Engineer: The target is a putative signal-transduction protein from Gammaproteobacteria, possibly just one domain of it.

Target sequence: MSKVQDIFQREFPRLQQDDTIVQAVQQLRQFNLTGAPVFDKDNNLVGYLSEQDCLAAMLHASYFCSLHNTIAQVMSKKVVTVLTSDSVVDSAVIFTSLHLHQLPVLENGVVVGVLNRGQVVRALEASLGDCFGGERAA

Starting binder: SNETIEEAVERVKRTGEPVEIEIIKDGEPYRIYIEKLPSGKYPMSMTRVKTGEQISPDVTKASDLLKDLNELIAEN

In silico complex, binder last:
């Protein structure tokens, strides 16, 4: 059975909780990602920020004509994570159950990368190809 | 369903089947979803029924499931 360690992405922006939302959007665009984990100054994982979180804050700021929010004020403080040793199947169920798009990947308490939903889809597609090898797919 | 949070937690642990119940908080309906992973961890979430907004999804272990659900409900 495939494990997270076999498919996760090591490159991701390390967002800092005291940075502005504008800085976060620029980093997400640079990495072509829709979200990223957020860290404090001691490099602890403290949150998760998505493009949707950014959009909500930017829309709110339009009403007040100012965008002073830090990432910390907008981010999700409860972060769903997976371990490098976790199964891809567990991760797939997490994505579908919780409607998530990305999971920070931990090894020995440290964020070593991100697992994107698309990577899990591709891993499952490969597994299904083994089951349907030589037969028409439904 | 008239199932309590505690009963829903017991049922998901016992059956391994996903559980979904509706609660009322501050006069507003919310949907609680709990599932058991093959690994024995439990994804859980709370959804505001009127908007479909998912609130503070989490994955927890069996021993913390009831506590974490109650905290999720109390915080939101």

Analyst: All structures and outcomes here are computed predictions, with no experimental check.

Engineer: The first trial is L37Y. The binder's Leu37 sits in a loop, against Asp90, Val93 and Ile94 on a target helix. What does tyrosine do there?

Analyst: It brings a large predicted loss, and the binder has no reliable placement. Leucine suits that mostly nonpolar stretch of helix, where a long ring with a hydroxyl probably cannot fit.

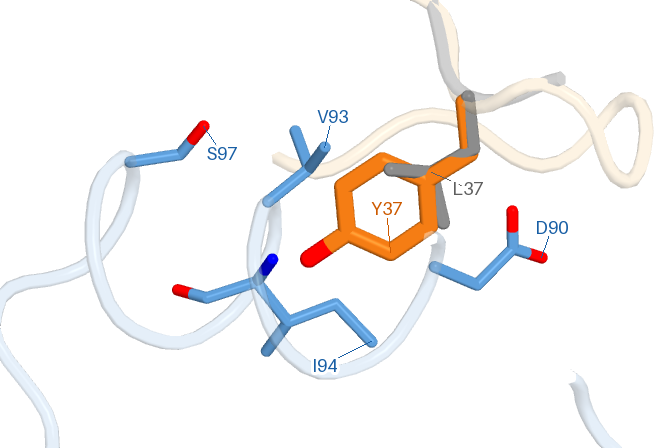
L37Y laid onto the earlier pose near Asp90, Val93, Ile94 and Ser97, with the old side chain gray, the new one orange and target residues blue. These views use one predicted model apiece and draw its polar contacts as dashes; the text counts only contacts that most of the models share.

Engineer: Next come K25I, E35N and D68N together. The binder's Glu35 touches the target's Val93 and hydrogen-bonds to Ser97, while Lys25 and Asp68 make no lasting contact.

Analyst: This comes out far ahead in the prediction and becomes the running best. Asn35 keeps the Ser97 bond but leaves Val93, and the other two stay off the interface. Removing a charge beside nonpolar Val93 may help, but no swap can take the credit alone.

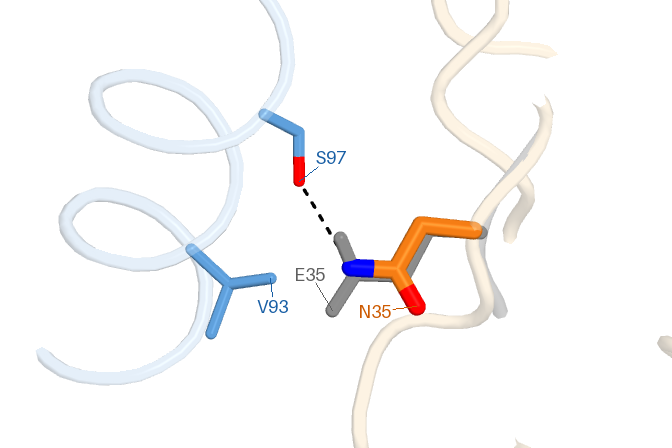
E35N with the target's Val93 and Ser97.

Engineer: What about V59W? Val59, on the binder's fourth strand, rests against the target's Val80 and Ile94.

Analyst: That is predicted to destabilize the complex severely, leaving no trustworthy pose. Tryptophan is nonpolar too, but probably too bulky for the space valine fills.

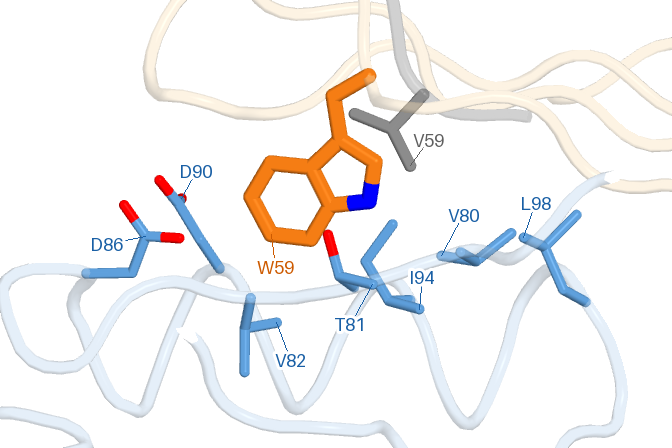
V59W among target residues including Val80, Asp90, Ile94 and Leu98.

Engineer: On the same strand, Pro57 touches the target's Leu98. How does P57I fare?

Analyst: It is a predicted gain and joins the running best. Ile57 reaches the target's Val80, Leu98 and Leu100, although the binder's Gln54 stops leaning on Leu98. A branched, medium-sized hydrocarbon plausibly covers this hydrophobic patch better than proline's compact ring.

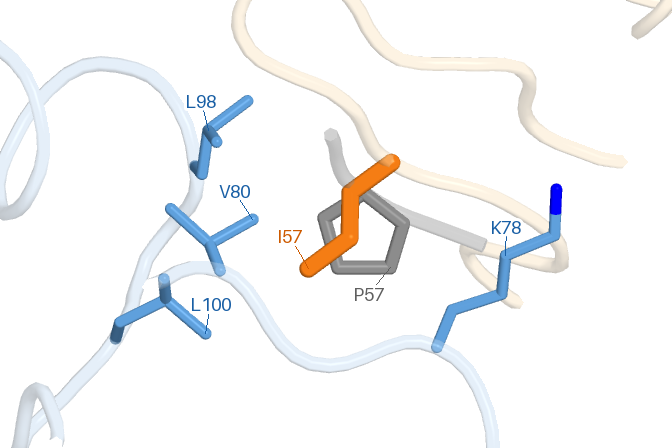
P57I with the target's Lys78, Val80, Leu98 and Leu100.

Engineer: And P43F? That proline, on the binder's third strand, lies against the target's Ser97 and Leu98.

Analyst: The variant is expected to be a much weaker binder, and its position on the target is uncertain. The surfaces may meet too closely here for anything much larger than proline.

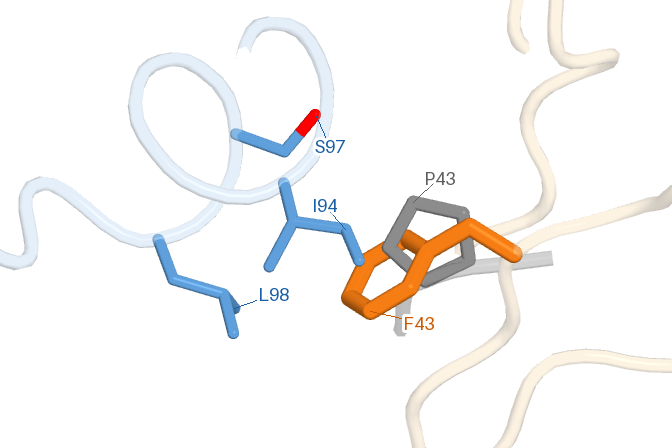
P43F with the target's Ile94, Ser97 and Leu98.

Engineer: Take K41L. The binder's loop residue Lys41 starts out in a salt bridge with the target's Asp86, but only grazes it in the running best.

Analyst: The predicted loss is large. Leu41 finds no stable contact, though the binder's Ser56 gains a hydrogen bond to the target's Lys78. A positive charge near Asp86 may matter even at a distance, but so faint a contact hardly explains the size of the drop.

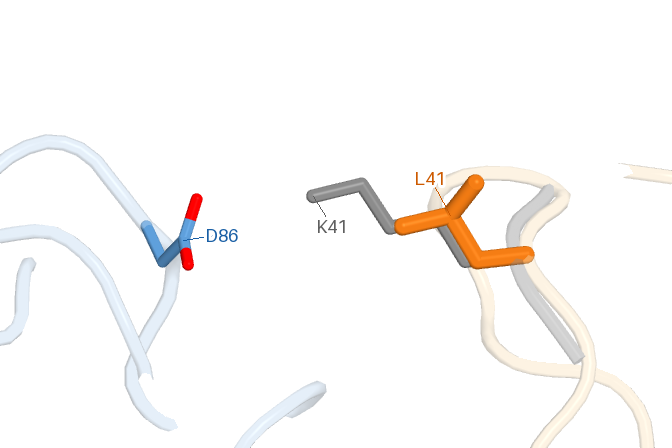
K41L with the target's Asp86.

Engineer: Now L37I, M44E and I57V together. On the target, Leu37 meets Asp90, Val93 and Ile94, Met44 brushes Leu98, and Ile57 covers Val80, Leu98 and Leu100.

Analyst: They fall far behind in the prediction, with no dependable pose. Reshaping one hydrophobic contact, shortening another and putting a charge near Leu98 could each hurt, and this trial cannot separate them.

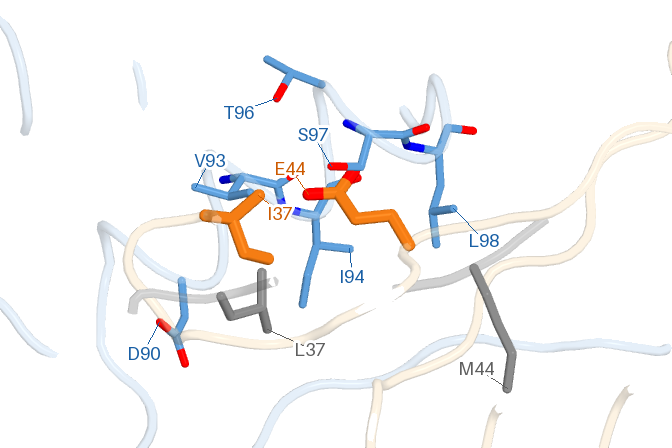
L37I and M44E laid onto the earlier pose, near target residues including Val93, Ile94 and Leu98.

Engineer: What if Ile57, lying over the target's Val80, Leu98 and Leu100, is swapped alone, as I57R?

Analyst: That is predicted to be strongly deleterious. Arg57 still reaches both leucines but loses Val80. Its charged tip is probably a poor match for a nonpolar patch with the target's Lys78 nearby.

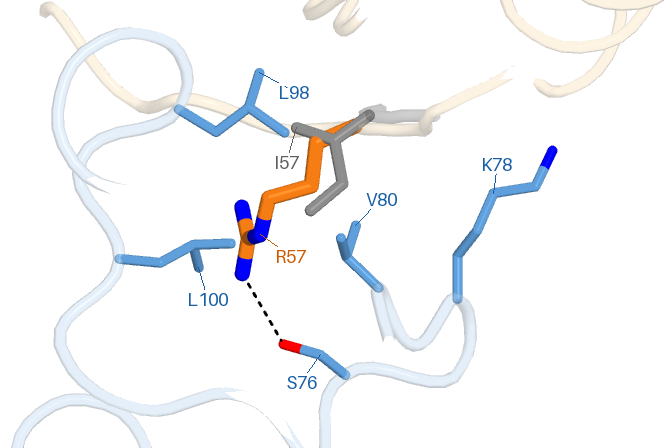
I57R with target residues including Lys78, Val80, Leu98 and Leu100.

Engineer: Another trial combines N35L, P38R and M44S. Asn35 hydrogen-bonds to the target's Ser97, Pro38 skims Val89, Asp90 and Val93, and Met44 just reaches Leu98.

Analyst: Together they are predicted to destabilize the complex greatly. Leu35 touches Ser97 without a hydrogen bond, Arg38 grazes only Asp90, and Ser44 remains marginal at Leu98. The binder's Tyr33 and Pro43 both lose Ser97. Salt bridges from its Lys41 to Asp86 and its Asp58 to Lys78 appear, but seemingly cannot compensate. The blame cannot be pinned on one swap.

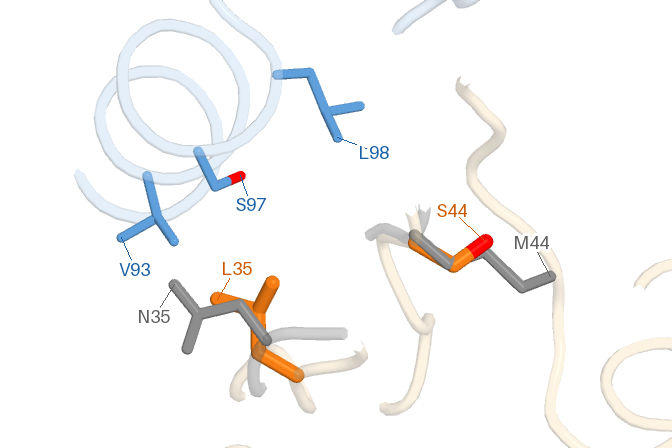
N35L and M44S with the target's Val93, Ser97 and Leu98.

Engineer: How does Y33D do? Tyr33, on the binder's second strand, leans on the target's Ser97.

Analyst: A much weaker binder is expected. Asp33 makes no lasting contact, the binder's Asn35 touches Ser97 but no longer hydrogen-bonds to it, and Pro43 loses it altogether. The tyrosine ring may support this whole cluster in a way a short, charged side chain cannot.

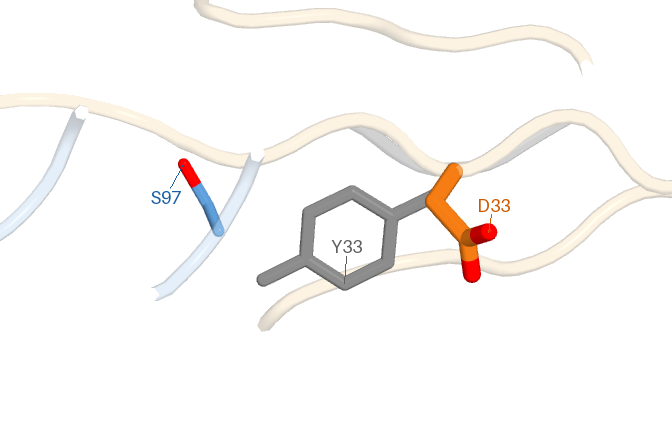
Y33D with the target's Ser97.

Engineer: Consider S39H, P43Q and I57E. Ser39 makes two hydrogen bonds with the target's Asp90, one involving backbone. Pro43 meets Ser97 and Leu98, and Ile57 sits on Val80, Leu98 and Leu100.

Analyst: The combination is a heavy predicted loss, and no pose is convincing. It replaces a small hydrogen-bond donor and makes two nonpolar contacts polar, any of which might be responsible.

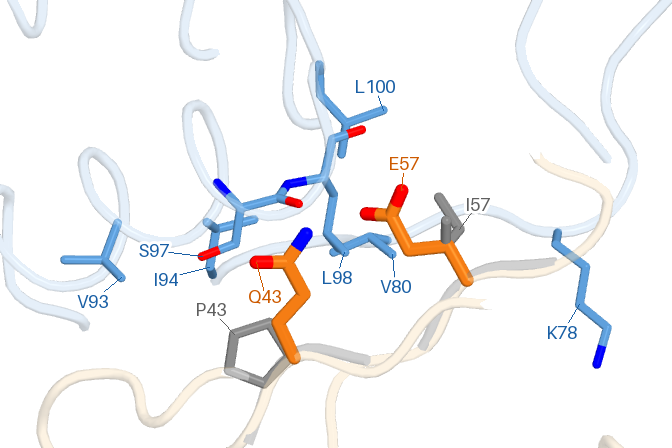
I57E and P43Q laid onto the earlier pose, near target residues including Val80, Ser97, Leu98 and Leu100.

Engineer: The binder's Gln54 hydrogen-bonds to the backbone of the target's Leu98. What happens with Q54M?

Analyst: It comes out behind in the prediction. Met54 lies against the target's Leu98 and His99, but has no amide to make that bond. The added packing seems worth less than the polar link it replaces.

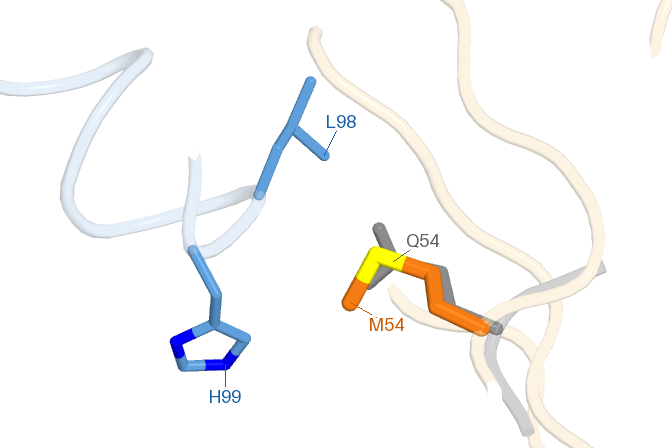
Q54M with the target's Leu98 and His99.

Engineer: Then Y33H, K41A and S56Q together? Tyr33 rests on the target's Ser97, while Lys41 and Ser56 only brush Asp86 and Lys78, respectively.

Analyst: This set is predicted to be highly deleterious, and the binder cannot be placed with confidence. Replacing Tyr33 or Lys41 alone has already hurt, so both are suspects, though these particular swaps are not isolated.

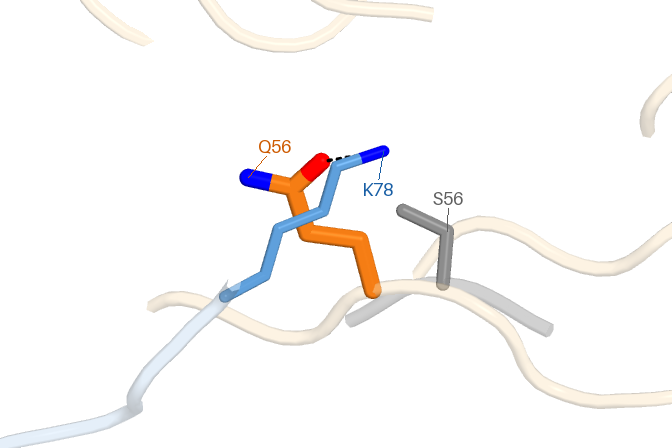
S56Q with the target's Lys78.

Engineer: What about P38G by itself? That binder loop proline has only glancing contact with the target's Val89, Asp90 and Val93.

Analyst: It is predicted to be neutral, so the running best keeps proline. Gly38 makes a backbone hydrogen bond with Asp90, which may offset the loss of the ring's rigidity and light contacts.

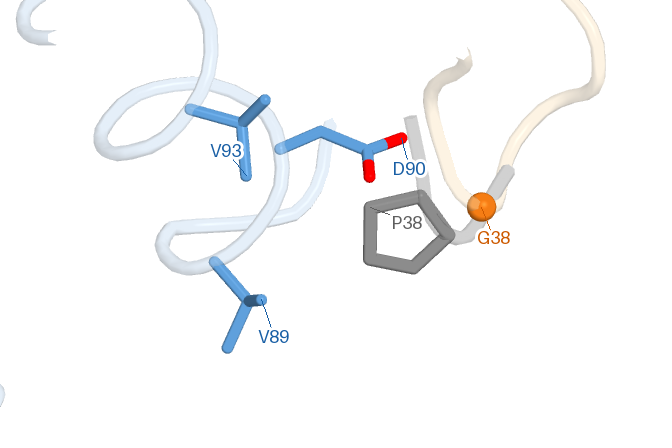
P38G with the target's Val89, Asp90 and Val93.

Engineer: Back on the binder's fourth strand, Asp58 hardly reaches the target's Val80 and Leu98. What does D58L do?

Analyst: The swap is predicted to be beneficial and is carried forward. Leu58 settles against the target's Val80 and Ile94, probably a better home for a hydrocarbon than for a carboxylate. The strand also seems to shift: the binder's Ile57 leaves Val80, Leu98 and Leu100, Ser56 now meets Leu98, and Ile55 and Ile57 lie along Lys78. The binder's Lys41 regains its salt bridge with Asp86.

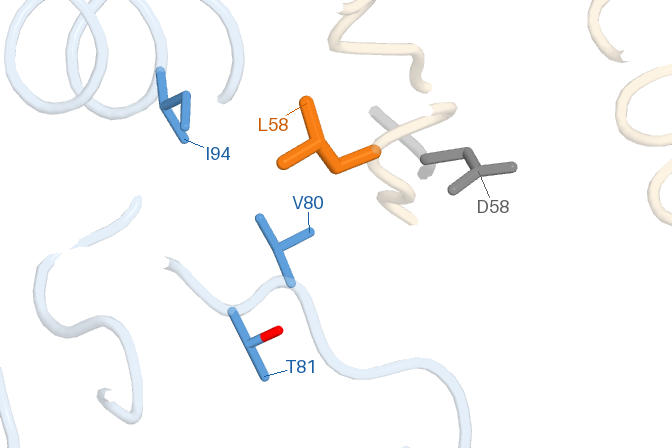
D58L with the target's Val80, Thr81 and Ile94.

Engineer: In this running best, Tyr33 still touches the target's Ser97. How about Y33R?

Analyst: Arginine gives a predicted loss. Arg33 holds no steady contact with the target. As with aspartate, a charged side chain seems unable to replace the ring's broad surface against Ser97.

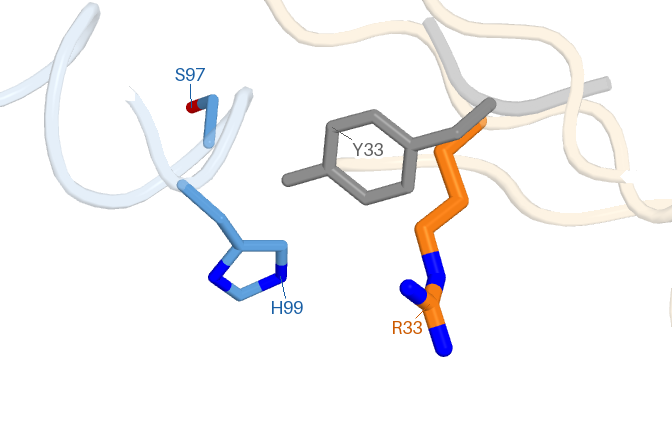
Y33R with the target's Ser97 and His99.

Engineer: And I57W, with Ile57 now resting on the target's Lys78?

Analyst: That variant is expected to be a weaker binder. Trp57 loses Lys78 and only skims the target's Val80 and Leu98. The large, flat ring probably fits less snugly than isoleucine, so hydrophobicity alone does not seem enough.

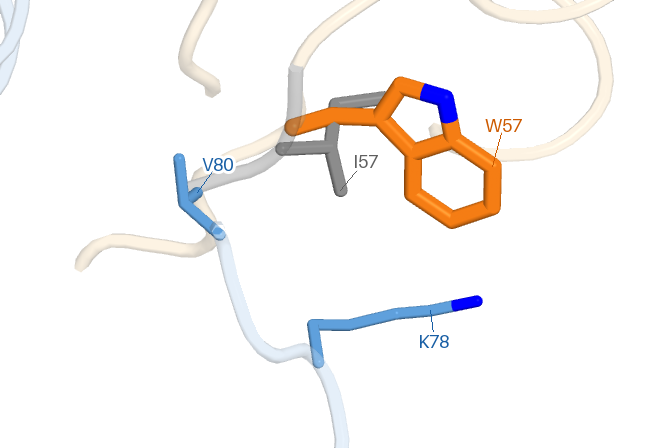
I57W with the target's Lys78 and Val80.

Engineer: Take P38M, I55D and S56F together. Pro38 grazes the target's Val89, Asp90 and Val93, Ile55 lies along Lys78, and Ser56 touches Leu98.

Analyst: They come out behind in the prediction. Met38 contacts Val89 and Asp90, with a backbone hydrogen bond to the latter, Asp55 leaves the interface, and Phe56 meets Lys78 instead of Leu98. The binder also loses its contacts from Lys41 to Asp86, Ile57 to Lys78 and Leu58 to Ile94. Disturbing the fourth strand may outweigh the new loop contacts, but the swaps cannot be judged separately.

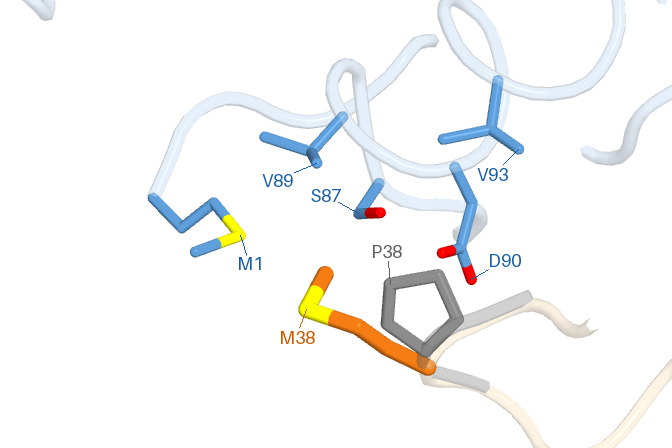
P38M with target residues including Val89, Asp90 and Val93.

Engineer: Which design is best overall?

Analyst: The one carrying K25I, E35N, P57I, D58L and D68N. It comes out far ahead of the start in the prediction, with a confidently modelled interface.

Final binder: SNETIEEAVERVKRTGEPVEIEIIIDGEPYRIYINKLPSGKYPMSMTRVKTGEQISILVTKASDLLKNLNELIAEN

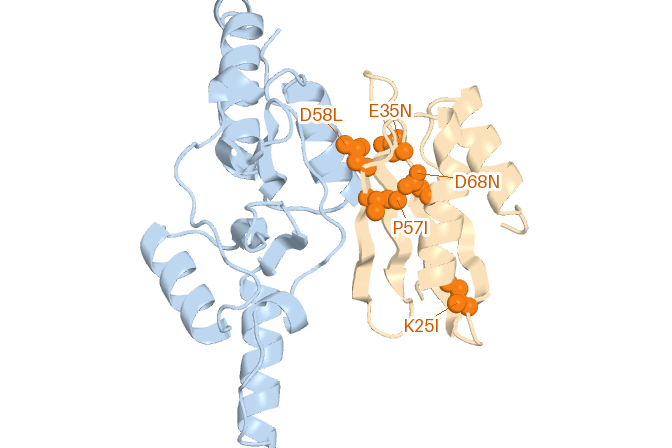
The whole final complex, with the target pale blue, the binder pale orange and side chains that differ from the start as orange spheres.

Engineer: So what does this target want from a binder?

Analyst: The predictions favor modestly sized nonpolar side chains over the target's Val80, Val93, Ile94 and Leu98. The binder supplies leucine at 37 and 58 and compact proline at 43, with isoleucines at 55 and 57 along the target's Lys78.

Around that core, the favored design has specific polar partners. Its Tyr33 ring and Asn35 amide meet Ser97, Ser39 hydrogen-bonds to Asp90, and Gln54 bonds to the Leu98 backbone. Lys41 pairs with Asp86 and Glu75 with Lys78, though Ser39 and Glu75 are never tested alone. Position 38 tolerates glycine as well as proline.

The predictions argue against large aromatics at binder positions 37, 43, 57 and 59, charged side chains at 33 or over the hydrophobic patch, and trading Lys41 or Gln54 for a nonpolar residue.